Student: The target is a RES domain-containing protein from Bacteroidota.

Target sequence: MIVYRIGRTKFSKDISGEGARLHGGRWNHILTSCIYTSESRALAVLEYTVNVNIDDIPRSLSISTFEIPDTGIQELAIKGLPGNWKEAPAPSSTKDLGTKLLRSANSPIIKIPSAIIPREFNFILNPQHPNSEDFKILDVEDFVYDVRIKLI

Starting binder: NLEEAEEKLVDAMADVIAKLAVLLKAQAKIQKKQINGEEPTEEDYKKLAEAQAEYAKSIRELEKRARRYMRALRRNGHHHMNDHELWRRFFHDQ

Folding the sequences together gives this model.
Amino acid sequence: MIVYRIGRTKFSKDISGEGARLHGGRWNHILTSCIYTSESRALAVLEYTVNVNIDDIPRSLSISTFEIPDTGIQELAIKGLPGNWKEAPAPSSTKDLGTKLLRSANSPIIKIPSAIIPREFNFILNPQHPNSEDFKILDVEDFVYDVRIKLI
Amino acid sequence: NLEEAEEKLVDAMADVIAKLAVLLKAQAKIQKKQINGEEPTEEDYKKLAEAQAEYAKSIRELEKRARRYMRALRRNGHHHMNDHELWRRFFHDQ
């Protein structure tokens, strides 16, 4: 199956998850590697938009297209998530849950509802899982961020 | 200057990314052999140790470049930030 990530062009081929390891995210504490991807380019743009400050948008952005296995995906249903899972800034409850799943490494891929659009899905890739070799970058395309999205 | 310090920091981040990818691949190879009841070879362990050393070296360079970048920020009138705030400026994960 195909998933998408937006980021700084120099990091567009990253399959290590070092950014998330250094910075943390909604579903990981610092020091736990993972790769955040989205089921569509539009969702990836939206996720980037809510997590970036306008002054920090790099001059060179890319959309990375990943091919990942369509089997063995660990899907999390909304009813199994912490009650505050959509909170902003990201709560420790979701970081604890995601970190536990990544460290137990039962699946190379975790399917999680978007906190922004809960009927759409983000896919968290685990680069520490032995089957992470099956993650493939199919394409990297230049992305011109439309600053009108952030001016509101 | 601040632009030069930023470019060197971004280059160090890209290098850490590359080194971590090699390390994770070397670890995965050993883990797959152990799951399959195979004994990892001496070459497998040598490659893991080399990847660990290269990753550690890249982290030390990243830390050095981060300190230089933060000094350049202060010289340009910016307030100090911790490492987490710095990484947030360059990485935008969900």

All structures and effects on binding here are a prediction model's estimates, not measurements.

The first design has asparagine in place of Leu24, a first-helix residue touching the target's Ser16, Pro127 and Gln128. Does it show enhanced predicted affinity over the start?

Tutor: Yes, greatly enhanced, and it becomes the baseline. Asn24 keeps the Pro127 contact and hydrogen-bonds to the target's Ser16 backbone, while binder Ile35 reaches target Pro130. An amide probably suits this backbone better than a hydrocarbon does.

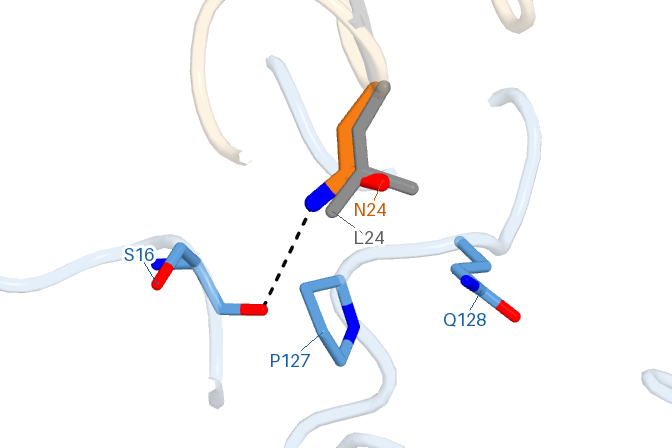
Asparagine (orange) in place of Leu24 (gray), with target Ser16, Pro127 and Gln128 (blue). Each close-up shows one of several predicted models, with close polar atoms joined by dashes; some don't hold up in repeat predictions, and the text doesn't count them.

Student: Binder Leu20, a turn earlier, rests against target Ser16 and Glu18. Is tyrosine in its place deleterious to binding?

Tutor: Yes, it is predicted to be deleterious. Tyr20 adds contact with target Arg21 and a hydrogen bond to Gln128, but binder Asn24 loses its backbone bond, and Ala28 and Gln31 leave target Pro130. The bulky ring may shift the helix.

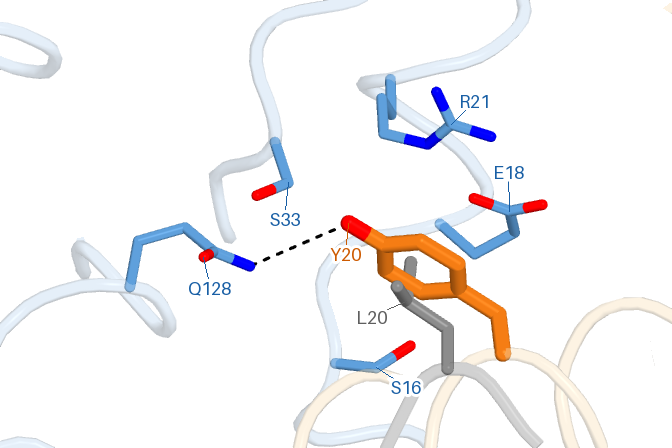
Tyrosine in place of Leu20, with target Ser16, Glu18, Arg21 and Gln128.

Student: The binder's terminal Gln94 touches target Tyr36 and Glu47, hydrogen-bonds to Ser38 and Asn122, and pairs backbones with Arg26. Will the target be bound less tightly with phenylalanine there?

Tutor: No, about equally tightly in the model, so glutamine stays. Phe94 lies against target Tyr36, Glu47 and Asn122, and ring contact may offset the lost hydrogen bonds.

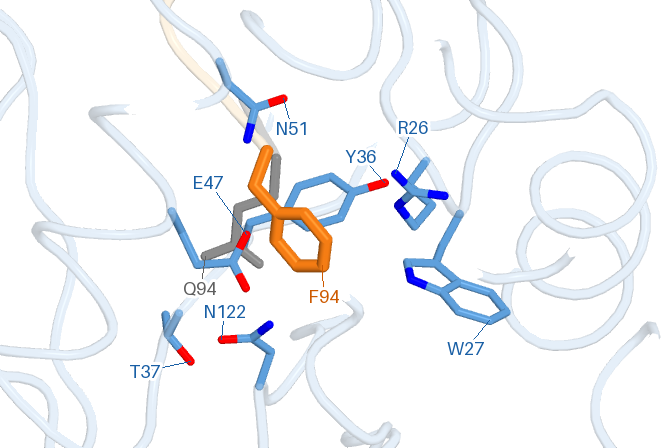
Phenylalanine in place of Gln94, with target Arg26, Tyr36, Glu47 and Asn122.

Student: Ile17, in the binder's first helix, contacts target Phe11, Asp14 and Glu18. Should arginine in its place be considered a downgrade?

Tutor: Yes, a predicted downgrade. The binder sits differently, with Arg17 touching target Ser92 and forming a salt bridge with Asp96. A charged group may fit poorly beside the target's Phe11.

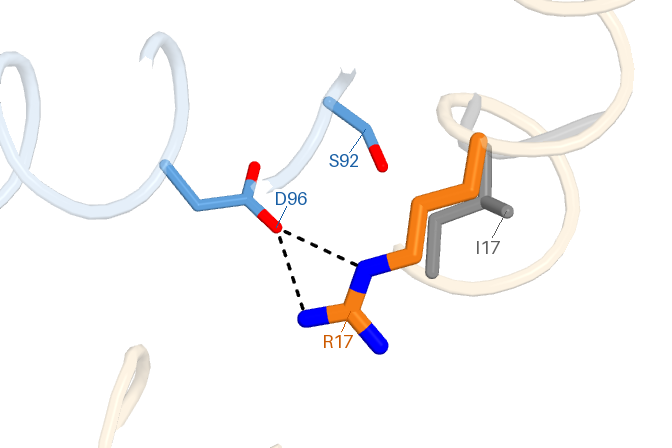
Arginine in place of Ile17, with target Ser92 and Asp96 and the old binder laid onto the new pose.

Student: Asp93, in the binder's tail, forms a salt bridge with target Arg5, bonds to the Ala20 backbone and touches Tyr36. With valine in its place, would the binder hold on more firmly?

Tutor: No, about as firmly as before, by prediction. Val93 touches target Ala20 and Tyr36 without those polar links. New hydrogen bonds, from binder His84 to target His23 and from the binder's His92 backbone to target Arg5, may compensate.

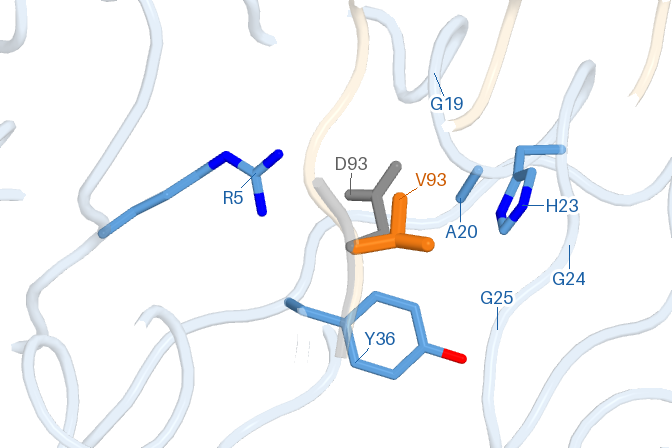
Valine in place of Asp93, with target Arg5, Ala20 and Tyr36.

Student: The first helix's Ala21 only grazes target Ile15 and Ser16. What happens to binding with leucine in its place?

Tutor: Predicted binding gets weaker. Leu21 makes fuller contact with both, and binder Tyr55 leans on target Arg21, but binder Ile35 leaves target Pro130. Extra bulk here may keep the helix from seating well.

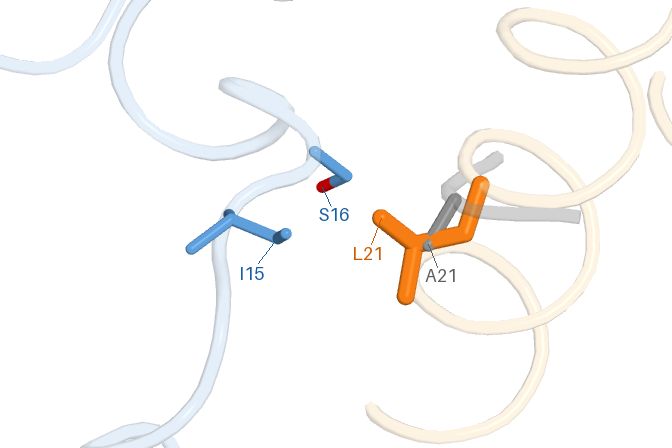
Leucine in place of Ala21, with target Ile15 and Ser16.

Student: Binder Asn24 bonds to the target's Ser16 backbone and touches Pro127. Does isoleucine in its place enhance affinity over the baseline?

Tutor: No, computed affinity is greatly diminished. Ile24 touches both residues, but its side chain cannot hydrogen-bond, and binder Ala28 loses target Pro130. With leucine and isoleucine both far behind asparagine, this spot seems to prefer polarity.

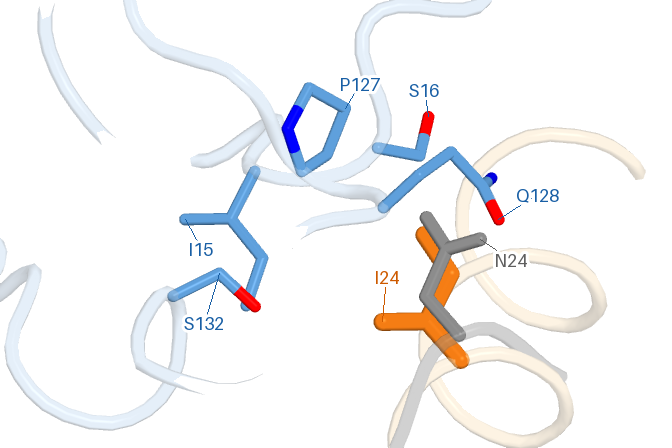
Isoleucine in place of Asn24, with target Ser16 and Pro127.

Student: Arg89, in the binder's third helix, forms a salt bridge with target Asp56. Is lysine in its place deleterious?

Tutor: No, the substitution is predicted to be neutral, and arginine stays. Lys89 makes the same bridge, so either positive side chain apparently serves.

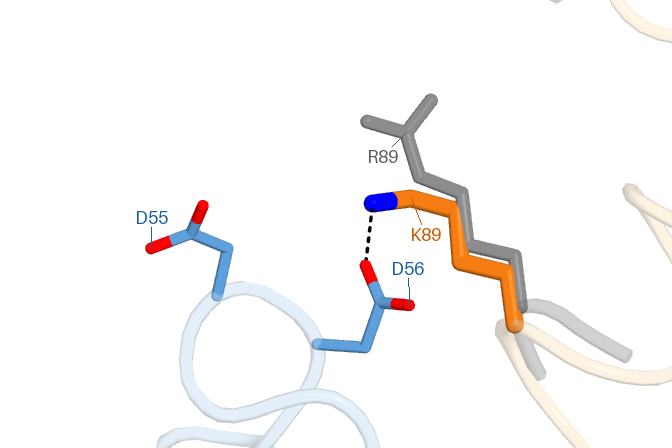
Lysine in place of Arg89, with target Asp55 and Asp56.

Student: Its neighbor Phe90 lies against target Arg8. Will the target be bound less tightly with aspartate in place of Phe90?

Tutor: Yes, far less tightly in the model. Asp90 forms a salt bridge with target Arg8 and touches Phe11, but binder Phe91 loses target Leu22, and binder Asp93 loses target Ala20. The ring may position the tail in a way that a charge pair cannot.

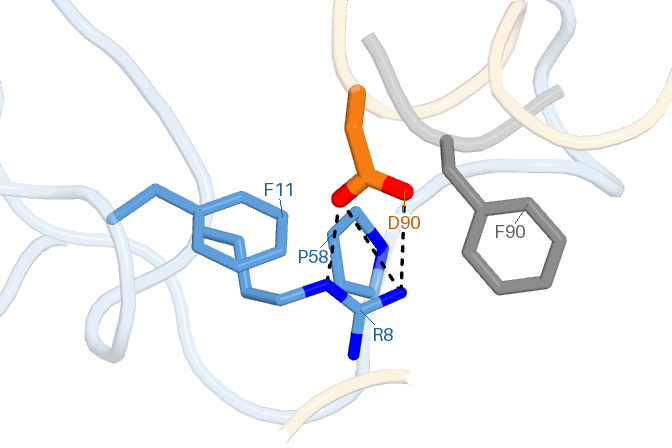
Aspartate in place of Phe90, with target Arg8 and Phe11.

Student: Lys25, in the binder's first helix, just brushes target Glu133. Would phenylalanine in its place count as a downgrade?

Tutor: Yes, a large predicted downgrade, with no reliable placement of the binder. So faint a contact doesn't explain that, though losing a positive charge near the glutamate might contribute.

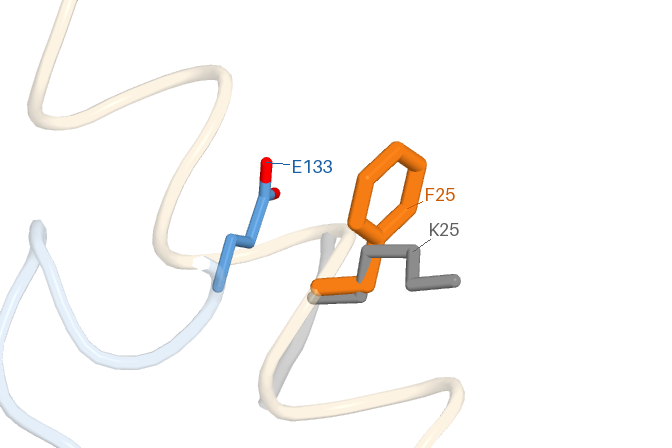
Phenylalanine in place of Lys25, laid onto the earlier design's pose, with target Glu133.

Student: Arg88, in the third helix, touches target His23. With histidine in place of Arg88, would the binder hold on more firmly?

Tutor: No, it is expected to hold about as firmly. His88 keeps that contact and bonds to the target's Asn51 backbone. Binder His84 and His92 also gain hydrogen bonds, while Ile35 loses target Pro130, so the changes may cancel.

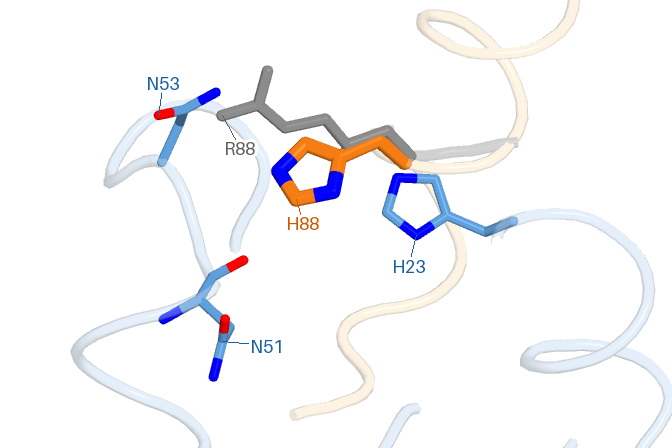
Histidine in place of Arg88, with target His23 and Asn51.

Student: Tyr55, in the binder's second helix, hydrogen-bonds to target Glu18 and Arg21. What happens with phenylalanine in its place?

Tutor: Modelled binding gets much weaker. Phe55 has no lasting contact with the target, and binder His84 loses target His23. The substitution removes only a hydroxyl, which suggests that its hydrogen bonds are an important anchor.

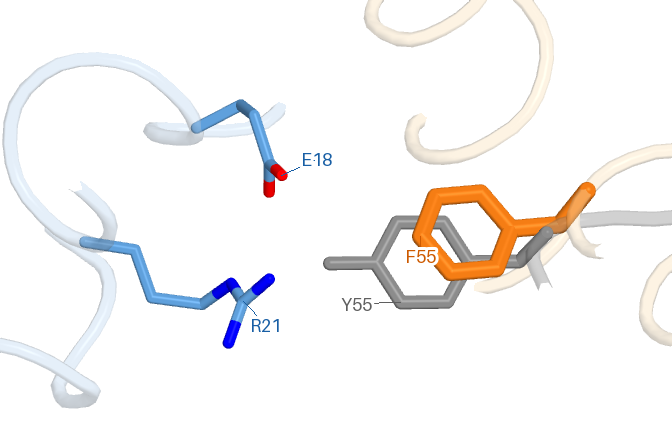
Phenylalanine in place of Tyr55, with target Glu18 and Arg21.

Student: Phe91, in the binder's tail, nestles against target Phe11, Gly19 and Leu22. Does the design with isoleucine there show enhanced affinity?

Tutor: No, predicted affinity is sharply diminished, and no trustworthy bound arrangement emerges. Hydrophobicity alone seems insufficient: a branched side chain probably cannot cover this patch as a flat ring does.

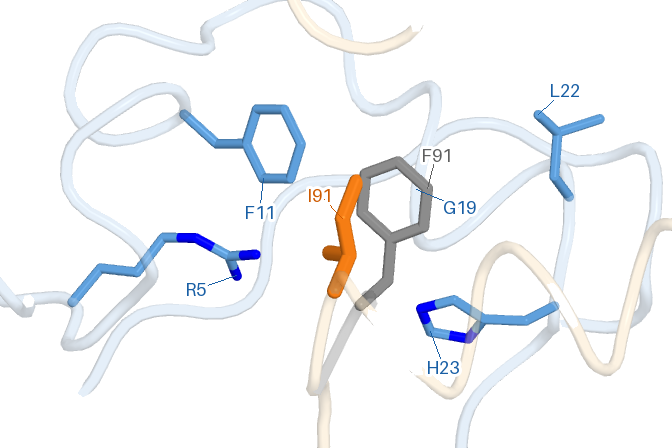
Isoleucine in place of Phe91, with target Phe11, Gly19 and Leu22.

Student: Glu3, early in the binder's first helix, makes no consistent contact with the target. Is isoleucine in its place deleterious?

Tutor: No, it is computed to be neutral. Ile3 doesn't engage the target either, which probably explains the tolerance. Elsewhere, binder His92 gains a bond to target Tyr48, and binder Lys32 loses its bridge to target Glu133. The baseline still carries only the Asn24 substitution.

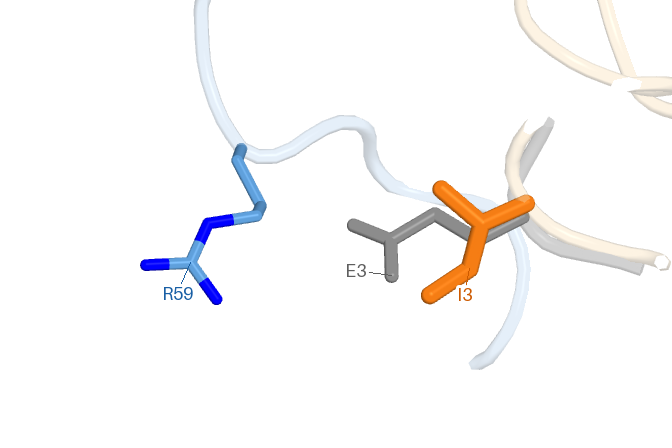
Isoleucine in place of Glu3, with target Arg59.

Student: Back at binder Leu20, against target Ser16 and Glu18, will the target be bound less tightly with alanine in its place?

Tutor: No, more tightly by prediction, and this becomes the baseline. Binder Ala20 scarcely reaches either residue, His84 moves from target His23 to Ile30, and binder Asn24 loses its backbone bond, so that bond appears dispensable here. As tyrosine hurts and alanine helps, less bulk may let the helix settle better.

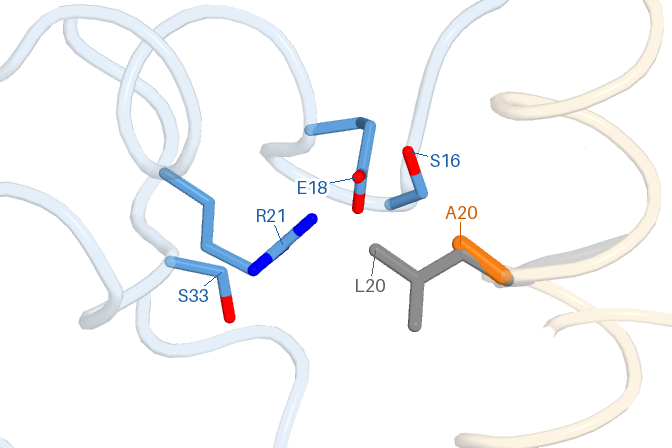
Alanine in place of Leu20, with target Ser16 and Glu18.

Student: Binder Ile17 now touches target Phe11 and Asp14. Should methionine in its place be considered a downgrade?

Tutor: No, a predicted upgrade, and it joins the baseline. Met17 keeps both contacts, and binder Ala20 settles against target Glu18, although the binder's Ile35 loses target Pro130 and its Phe91 and Asp93 lose target His23. A flexible side chain that, unlike arginine, is nonpolar may fit better, but the contacts alone don't explain the gain.

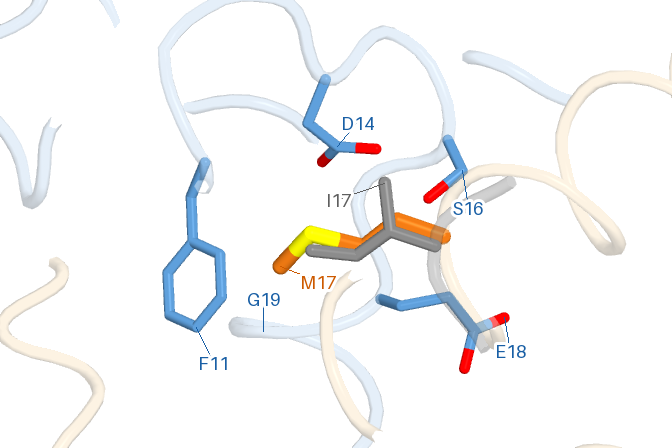
Methionine in place of Ile17, with target Phe11, Asp14 and Glu18.

Student: Gln31, late in the first helix, rests on target Pro130. With methionine in its place, would the binder hold on more firmly?

Tutor: No, about as firmly in the model, so glutamine stays. Met31 rests on the same proline, and binder Lys25 gains contact with target Glu133. Either long side chain seems able to cover the proline ring.

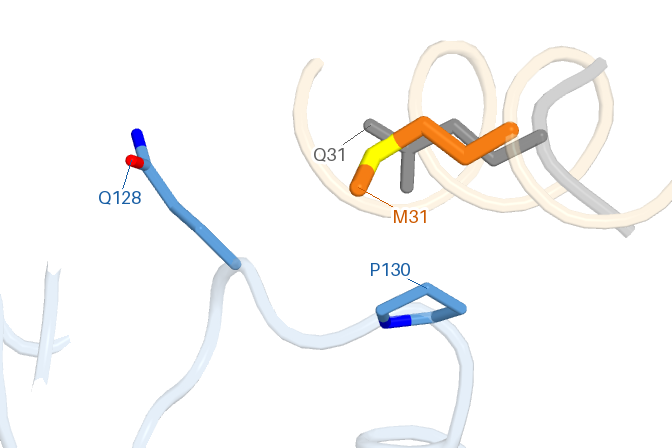
Methionine in place of Gln31, with target Gln128 and Pro130.

Student: Which design ranks best overall?

Tutor: The one with methionine in place of Ile17, alanine in place of Leu20 and asparagine in place of Leu24. Its predicted binding is far better than the start's, and its interface is modelled with confidence.

Its sequence is: NLEEAEEKLVDAMADVMAKAAVLNKAQAKIQKKQINGEEPTEEDYKKLAEAQAEYAKSIRELEKRARRYMRALRRNGHHHMNDHELWRRFFHDQ

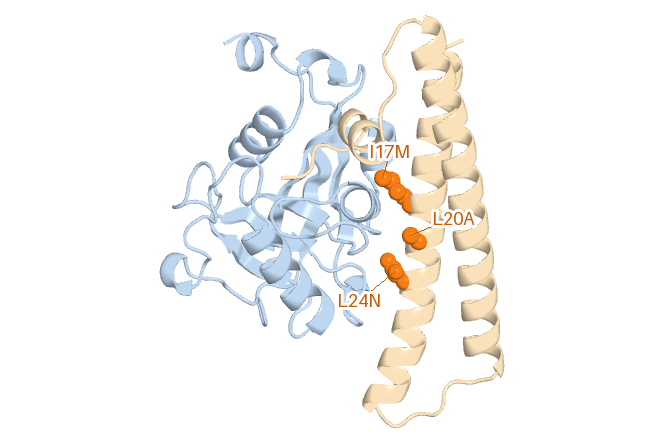
The whole final complex, with the target pale blue, the binder pale orange and the side chains that differ from the start as orange spheres.

Student: What does this target want from a binder?

Tutor: Along the binder's first helix, the predictions favor flexible, nonpolar methionine at 17 against target Phe11, small residues at 20 and 21, and polar asparagine at 24. They also favor keeping Lys25, for unclear reasons. Elsewhere they favor the hydroxyl of binder Tyr55 for target Glu18 and Arg21, the ring of binder Phe90 against target Arg8, and that of binder Phe91 against target Phe11, Gly19 and Leu22.

Binder positions 3, 31, 88, 89, 93 and 94 each tolerate the one substitution tried. The predictions argue against bulk at 20 or 21, arginine at 17, branched hydrocarbons at 24, phenylalanine at 25 or 55, and giving up the rings at 90 and 91, even when a new salt bridge comes in exchange.